# Mutating a minibinder against a Sulfurovum DUF4911 protein

The surface this binder covers is mostly helical, a mix of hydrophobic, polar and positively charged side chains on a DUF4911 domain-containing protein from Sulfurovum. Every structure and binding change described here is computed rather than measured.

The target sequence: MPLLKEGNTDYLVIEYKGEEYQRFIALMKHLFQTTGIAAYSIYQGRDKERIQVFIQVDRMPLSEAQKRLSMITEKLKSRLPKRWKTLPSTSLPEAYNIVTLPYQKL

The starting 64-residue minibinder: GDSDEEDEELYRAFRIFREILERLRANGEPITKENVEKLVAEVPDPEVRELAEIFIEFYFAIGN

A model of the two together, with the target as the first chain:
């Protein structure tokens, strides 16, 4: 699923893959609960260790989306094991800002 | 184990962050990044404080 349309996105996406996926899910749910953010969804892939978090946002350009994703995740990555991925990303061409289709909503 | 200790610190940080927000609301003070940062800075445990700082960035980055 491509995220960018004319260089803009309606979503911030955080993907995690690893053995600690249940800790990641718990962390994300607690963050949303604590902050009162309601416009999100969490999906588990066919690989149970692959988790996708979608946060619906007002449409914004790629550079702003990446800036917000960096602010959200930068310090958090130091506390949880590696294997985070955020989308969209300025390090990818527009056609490569693609999210694997959601499989199972949690 | 080490991961159990990190989970405990994480949940303490969640509780403290919620308490800070509730305190600001109860006092009629605006929930701004500056006001929250000031109260988080008073958290004595540096590991818990750093986690609460992550919650600040999360809260204000998404536009809550």
């Amino acid at each position: 699923m491509p995220l960018l349309k004319e260089g803009n996105t309606d979503y911030l996406v955080i993907e995690y893959k690893g053995e600690e996926y249940q800790r990641f899910i718990a962390l994300m749910k607690h963050l949303f609960q604590t902050t009162g953010i309601a416009a999100y969804s969490i999906y588990q892939g066919r690989d149970k260790e692959r988790i996708q978090v979608f946060i619906q946002v007002d449409r914004m350009p790629l550079s702003e989306a990446q800036k917000r994703l960096s602010m959200i995740t930068e310090k958090l990555k130091s506390r949880l094991p590696k294997r985070w991925k955020t989308l969209p990303s300025t390090s990818l061409p527009e056609a490569y800002n693609i999210v694997t289709l959601p499989y199972q909503k949690l | 184990g080490d991961s159990d200790e990190e989970d405990e610190e994480l949940y303490r940080a969640f509780r403290i962050f919620r308490e800070i927000l509730e305190r600001l609301r109860a006092n009629g003070e605006p929930i701004t990044k500056e006001n929250v940062e000031k109260l988080v800075a008073e958290v004595p445990d540096p590991e818990v404080r750093e986690l609460a700082e992550i919650f600040i960035e999360f809260y204000f980055a998404i536009g809550n």

Each mutant is made from the best design so far, the incumbent, and compared with it.

## L10I, F14H, F55Y and F60I

What do these mutations do to target engagement? They probably make it far stronger, and the mutant becomes the incumbent.

The starting design has no reliable placement, but this one does. On binder helix 1, Ile10 rests against target His30, while His14 meets target Gln33 and hydrogen-bonds to Thr34. On helix 3, Tyr55 hydrogen-bonds to target His30 and lies against Leu31 and Thr34, and Ile60 grazes target Arg68 and Met71. The new polar groups may help orient the binder, though no single mutation can take the credit.

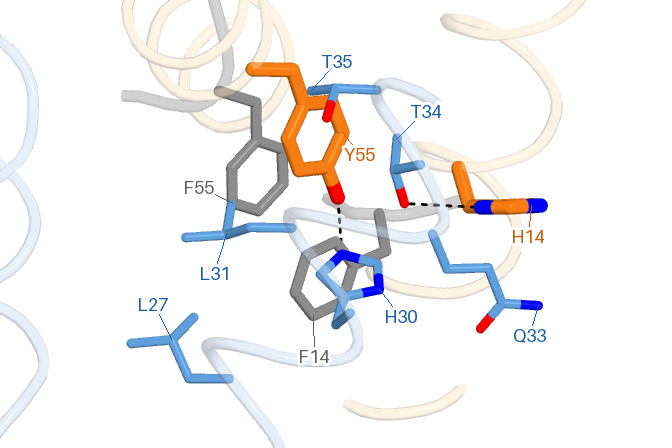
F14H and F55Y near target His30, Leu31 and Thr34, with old side chains gray, new ones orange and target residues blue. In every panel, a dashed line is a polar contact in that particular model; the description keeps to bonds found in a majority of the models.

## E50D, I54M, Y59F and G63A

Does this set give the target a stronger partner? No, the prediction is a far weaker one.

In the incumbent's helix 3, Ile54 nestles against target Lys75, Leu76 and Arg79, and Tyr59 against Thr35, while binder Glu50 and Gly63 make only glancing contact. The mutant cannot be placed reliably. Trading branched isoleucine for flexible methionine may contribute.

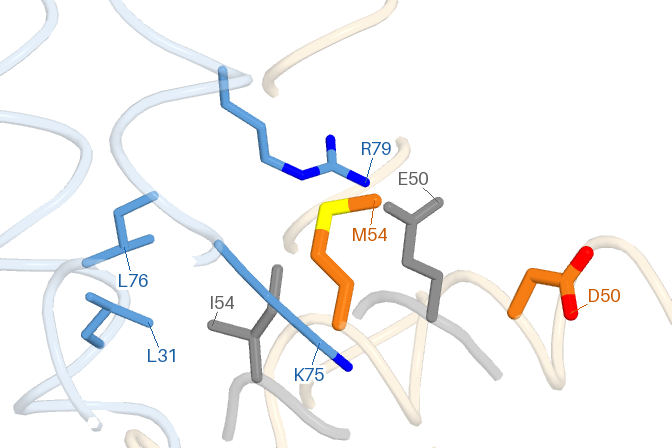
I54M and E50D overlaid on the incumbent's pose, near target Lys75, Leu76 and Arg79.

## F17E, R18V, E53R and I54L

Would this mutant bind any differently? Yes, far more weakly in the model, with no convincing pose.

The incumbent's Phe17 covers target Thr34 and Thr35, and its Arg18 hydrogen-bonds to the Thr34 backbone, which a valine side chain cannot do. Binder position 53 also turns positive near target Lys75, and Ile54 changes shape. Any of these could hurt.

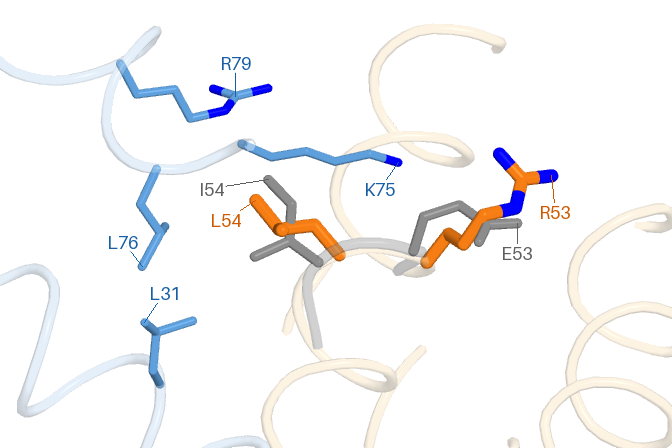
I54L and E53R overlaid on the incumbent's pose, near target Leu31, Lys75 and Leu76.

## H14F, L51M, I60H and A61I

How does engagement respond here? It is predicted to fall sharply.

No dependable pose emerges. Phenylalanine cannot make binder His14's hydrogen bond, and isoleucine may be too bulky where binder Ala61 tucks against target Arg68, Met71 and Ile72. Binder Leu51 and Ile60 have little contact to lose.

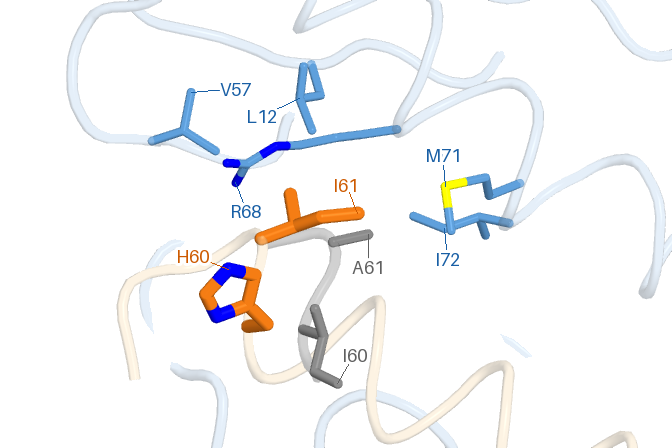
A61I and I60H beside target Arg68, Met71 and Ile72.

## I62F

Does I62F alone make a stronger partner? No, it is expected to make a far weaker one.

Binder Ile62, near the end of helix 3, sits among target Ile37, Ile55 and Ile72. Phenylalanine is also hydrophobic, yet the model can no longer place the binder with confidence. The rigid ring probably fits this pocket poorly.

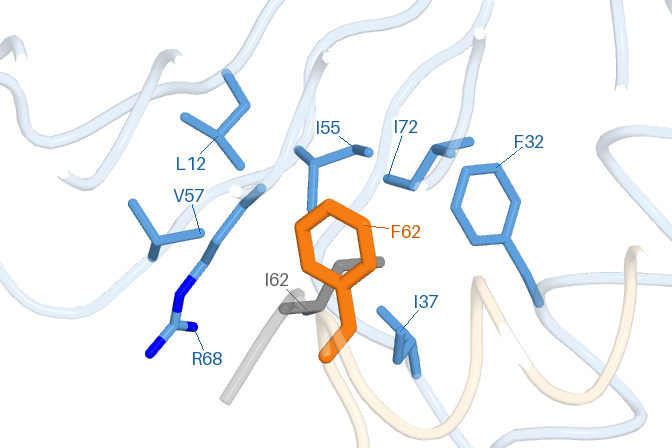
I62F among target Ile37, Ile55 and Ile72.

## F17H

Would F17H change binding? Yes, modelled binding is weaker.

Binder Phe17 lies against target Thr34 and Thr35, whereas histidine only brushes them. The smaller, more polar ring presumably covers their methyl groups less well.

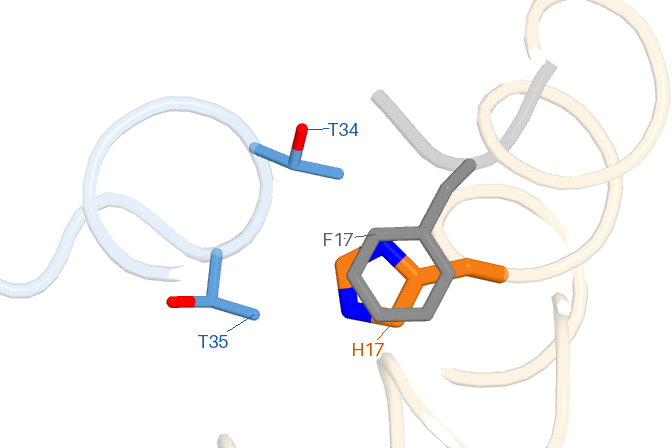
F17H beside target Thr34 and Thr35.

## F17Y, Y55W, E57L and Y59F

What happens to engagement with this combination? It probably becomes far weaker.

The incumbent's Phe17, Tyr55 and Tyr59 all lean on the target helix carrying His30, Thr34 and Thr35, while its Glu57 skims target Met71 and Lys75. Tryptophan could crowd that helix, but the mutant's pose is too uncertain to tell.

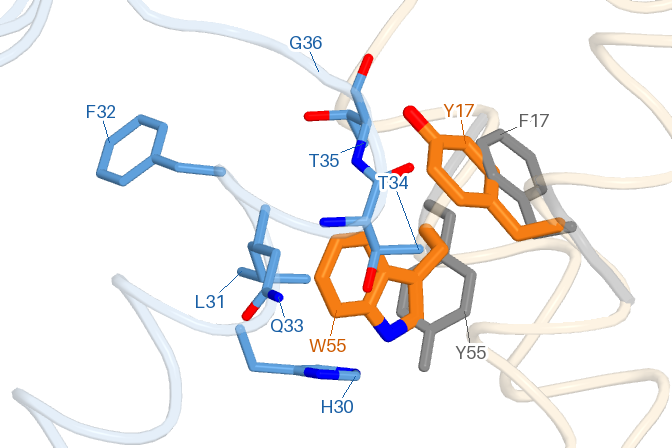
Y55W and F17Y overlaid on the incumbent's pose, near target His30, Leu31 and Thr34.

## E8R, H14F, Y55F and E57S

Is this mutant a stronger partner? No, it is computed to be far weaker, with no settled placement.

Binder Glu8 has no lasting target contact and Glu57 very little. The phenylalanines, however, remove the groups that hydrogen-bond to target Thr34 and His30, and that combined loss may be costly.

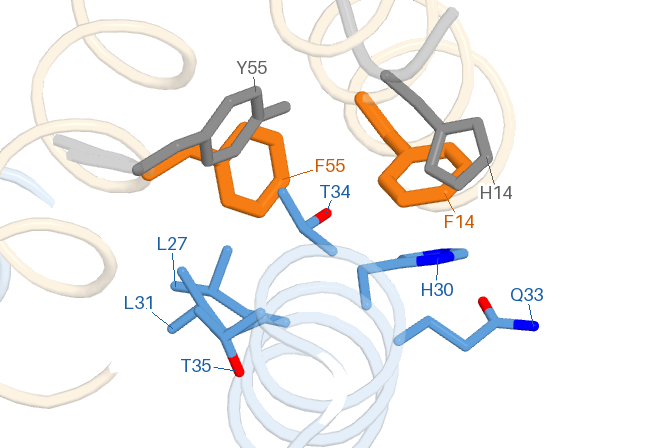
Y55F and H14F beside target His30, Gln33 and Thr34.

## E22R, E50D, Y55F and E57N

Would these mutations alter binding? Yes, predicted binding weakens.

Binder Phe55 still meets target His30 and Leu31 but loses tyrosine's hydrogen bond and its contact with Thr34. Meanwhile, binder Asp50 and Glu53 gain salt bridges to target Lys75, and Asn57 hydrogen-bonds to the backbone of target Met71. Binder position 22 stays out of the interface. With gains as well as losses, the contacts don't explain the decline.

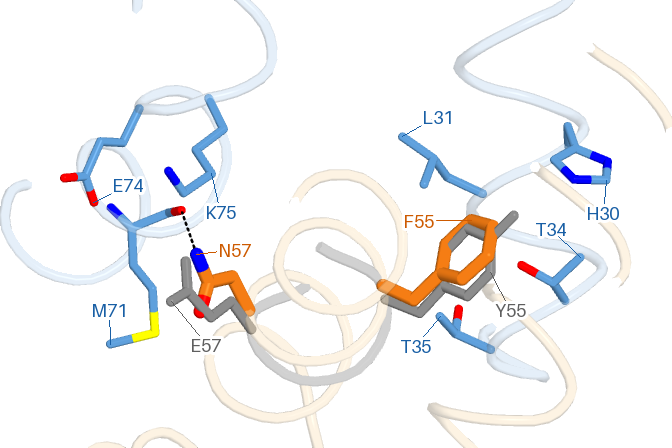
Y55F and E57N with target His30, Leu31, Met71 and Lys75.

## Y55F, Y59H, I62M and G63L

What does this set do to engagement? It probably strengthens it, and all four mutations carry forward.

Binder Met62 keeps isoleucine's neighbors and also reaches target Leu12, perhaps because a flexible chain can follow the pocket. Binder His59 holds on to target Thr35, and Leu63 joins it there as Phe17 lets go. Binder Phe55 retains its packing without the hydrogen bond, so the hydroxyl appears dispensable here. Elsewhere, binder Glu6 and Glu9 gain salt bridges to target Arg23 and Arg79, respectively. The credit belongs to the set.

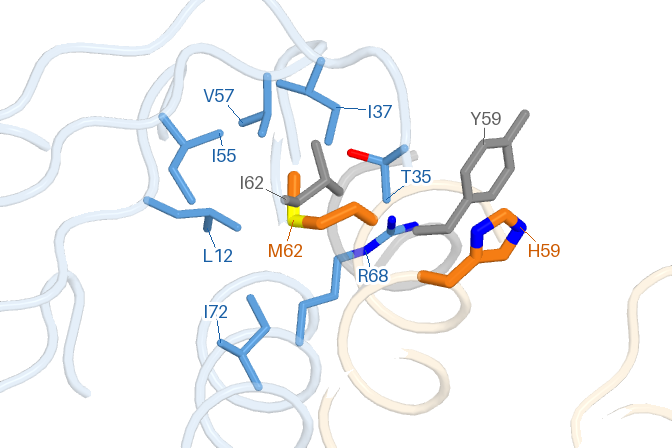
I62M and Y59H with target Leu12, Thr35, Ile37 and Ile72.

## E50H

Does E50H give the target a stronger partner? No, a far weaker one is predicted.

In the new incumbent, Glu50 forms a salt bridge with target Arg79. Histidine leaves no trustworthy pose, suggesting that the negative charge matters here.

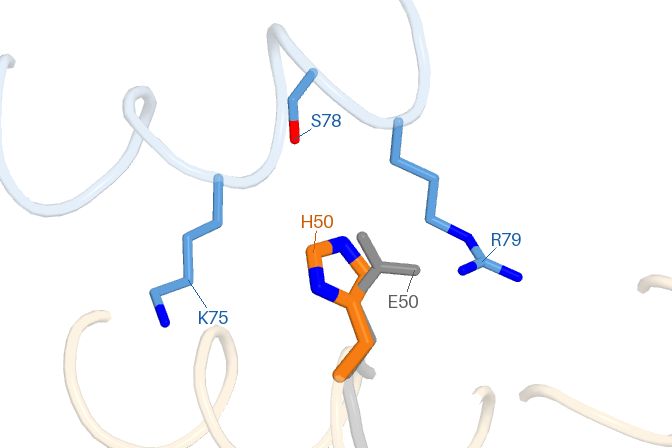
E50H overlaid on the incumbent's pose, near target Lys75 and Arg79.

## H14F, R18L, E22R and K33R

Would this mutant bind differently? Yes, far more weakly according to the model, which cannot place it reliably.

Binder His14 now hydrogen-bonds to target His30 and rests on Gln33 and Thr34. Binder Arg18 only grazes the target, and Glu22 and Lys33 have no regular contact, so losing histidine is a plausible but unproven cause.

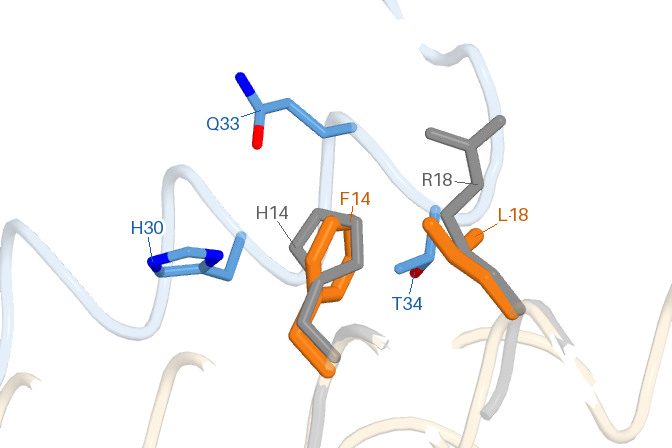
H14F and R18L overlaid on the incumbent's pose, near target His30, Gln33 and Thr34.

## S3P, E9N, K38R and E50D

How does engagement fare with these? It is expected to drop steeply.

Binder positions 9 and 50 lose their salt bridges to target Arg79, probably because asparagine is neutral and aspartate has a shorter reach. Binder Pro3 gives up serine's faint contact with target Arg23, and position 38 remains off the interface. Binder His14 also loses its hydrogen bond, while Glu57 ends up near the like-charged target Glu74.

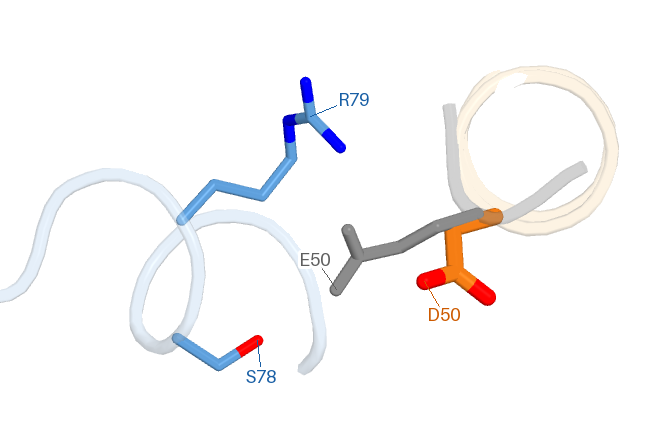
E50D beside target Ser78 and Arg79.

## V36L

Does V36L make a stronger partner? Yes, the model predicts so, and this mutant becomes the incumbent.

Neither valine nor leucine at this spot on binder helix 2 has steady contact with the target. Even so, binder Asp7 gains a salt bridge to target Arg23, and Arg18 settles against target Thr34. The larger side chain may adjust how the binder's own helices pack.

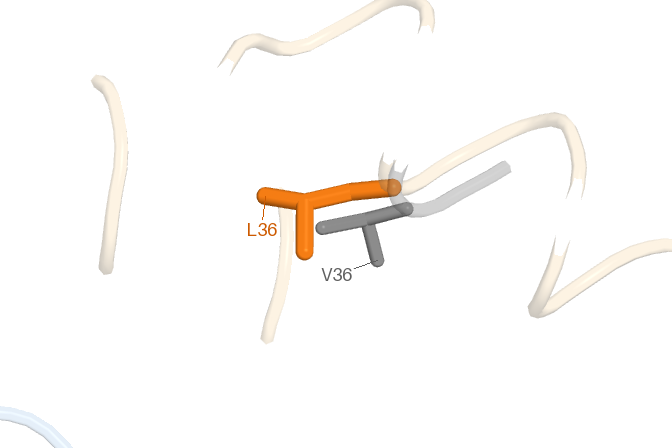
V36L, with no target residue close enough to draw.

## H14Y

Would H14Y change binding? Yes, computed binding is weaker.

Binder Tyr14 still lies against target His30, Gln33 and Thr34, but the hydrogen bond to His30 disappears. This suggests that histidine offers a well-placed ring nitrogen as well as packing.

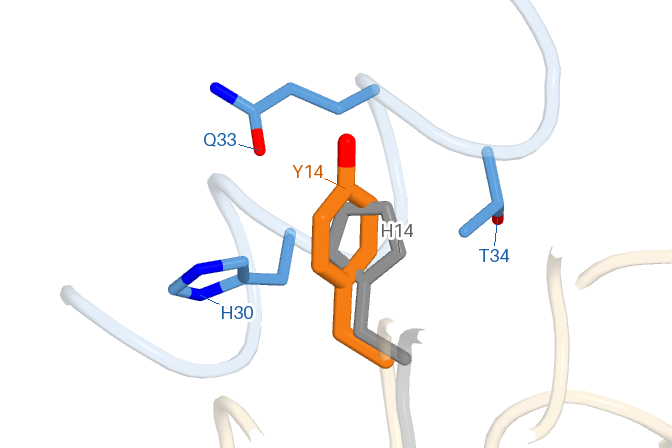
H14Y beside target His30, Gln33 and Thr34.

## D7E, E53Y, I54Y and N64W

What follows for engagement here? It probably becomes far weaker, and no credible pose remains.

The incumbent's Ile54 fits against target Leu31, Lys75 and Leu76, where tyrosine may be too large. The mutant also removes an acid beside target Lys75, lengthens the one paired with Arg23, and adds bulk near Arg68. These effects cannot be separated.

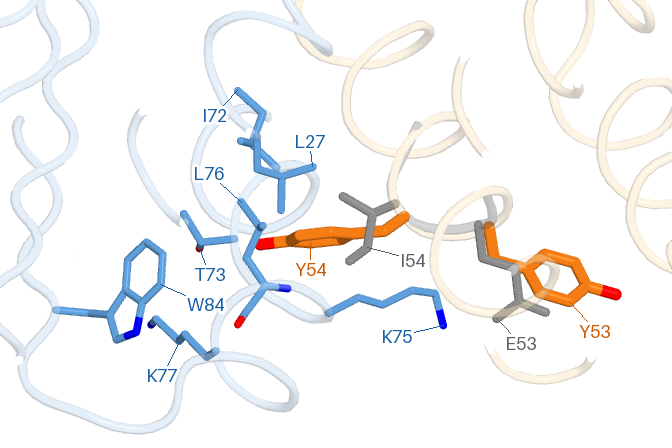
I54Y and E53Y overlaid on the incumbent's pose, near target Lys75 and Leu76.

## What this target wants

The best design is the V36L mutant, predicted to bind far better than the start. It carries L10I, F14H, V36L, Y59H, F60I, I62M and G63L, with position 55 back at phenylalanine.

Its sequence: GDSDEEDEEIYRAHRIFREILERLRANGEPITKENLEKLVAEVPDPEVRELAEIFIEFHIAMLN

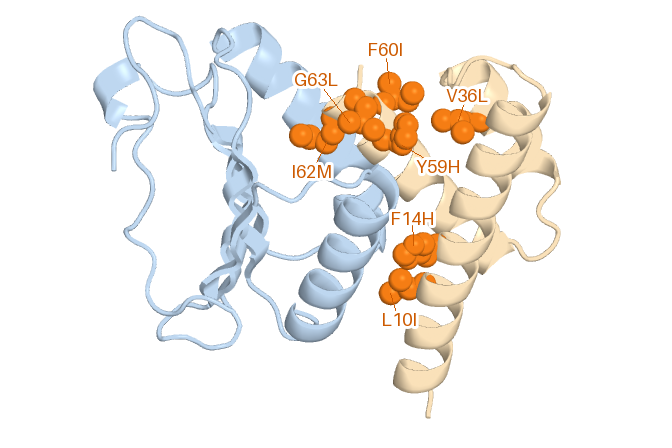
The final complex, with the target pale blue, the binder pale orange and side chains that differ from the start as orange spheres.

The predictions favor a hydrophobic face on binder helix 3. Ile54, Phe55 and Phe58 gather around target Leu31, small Ala61 sits against target Met71 and Ile72, and flexible Met62 reaches toward target Leu12. On helix 1, they favor Ile10 and a hydrogen-bonding His14 against target His30, with Phe17 covering target Thr34.

Around that core, the favored design meets positive charge with acids: binder Glu6 and Asp7 pair with target Arg23, and binder Glu6, Glu9, Glu47 and Glu50 with target Arg79.

The clearest things to avoid come from single binder mutations: phenylalanine at 62 and histidine at 50 carry large predicted costs, while tyrosine at 14 and histidine at 17 carry smaller ones. Extra bulk at 54, 55 or 61 also looks unfavorable, though it appears only alongside other mutations.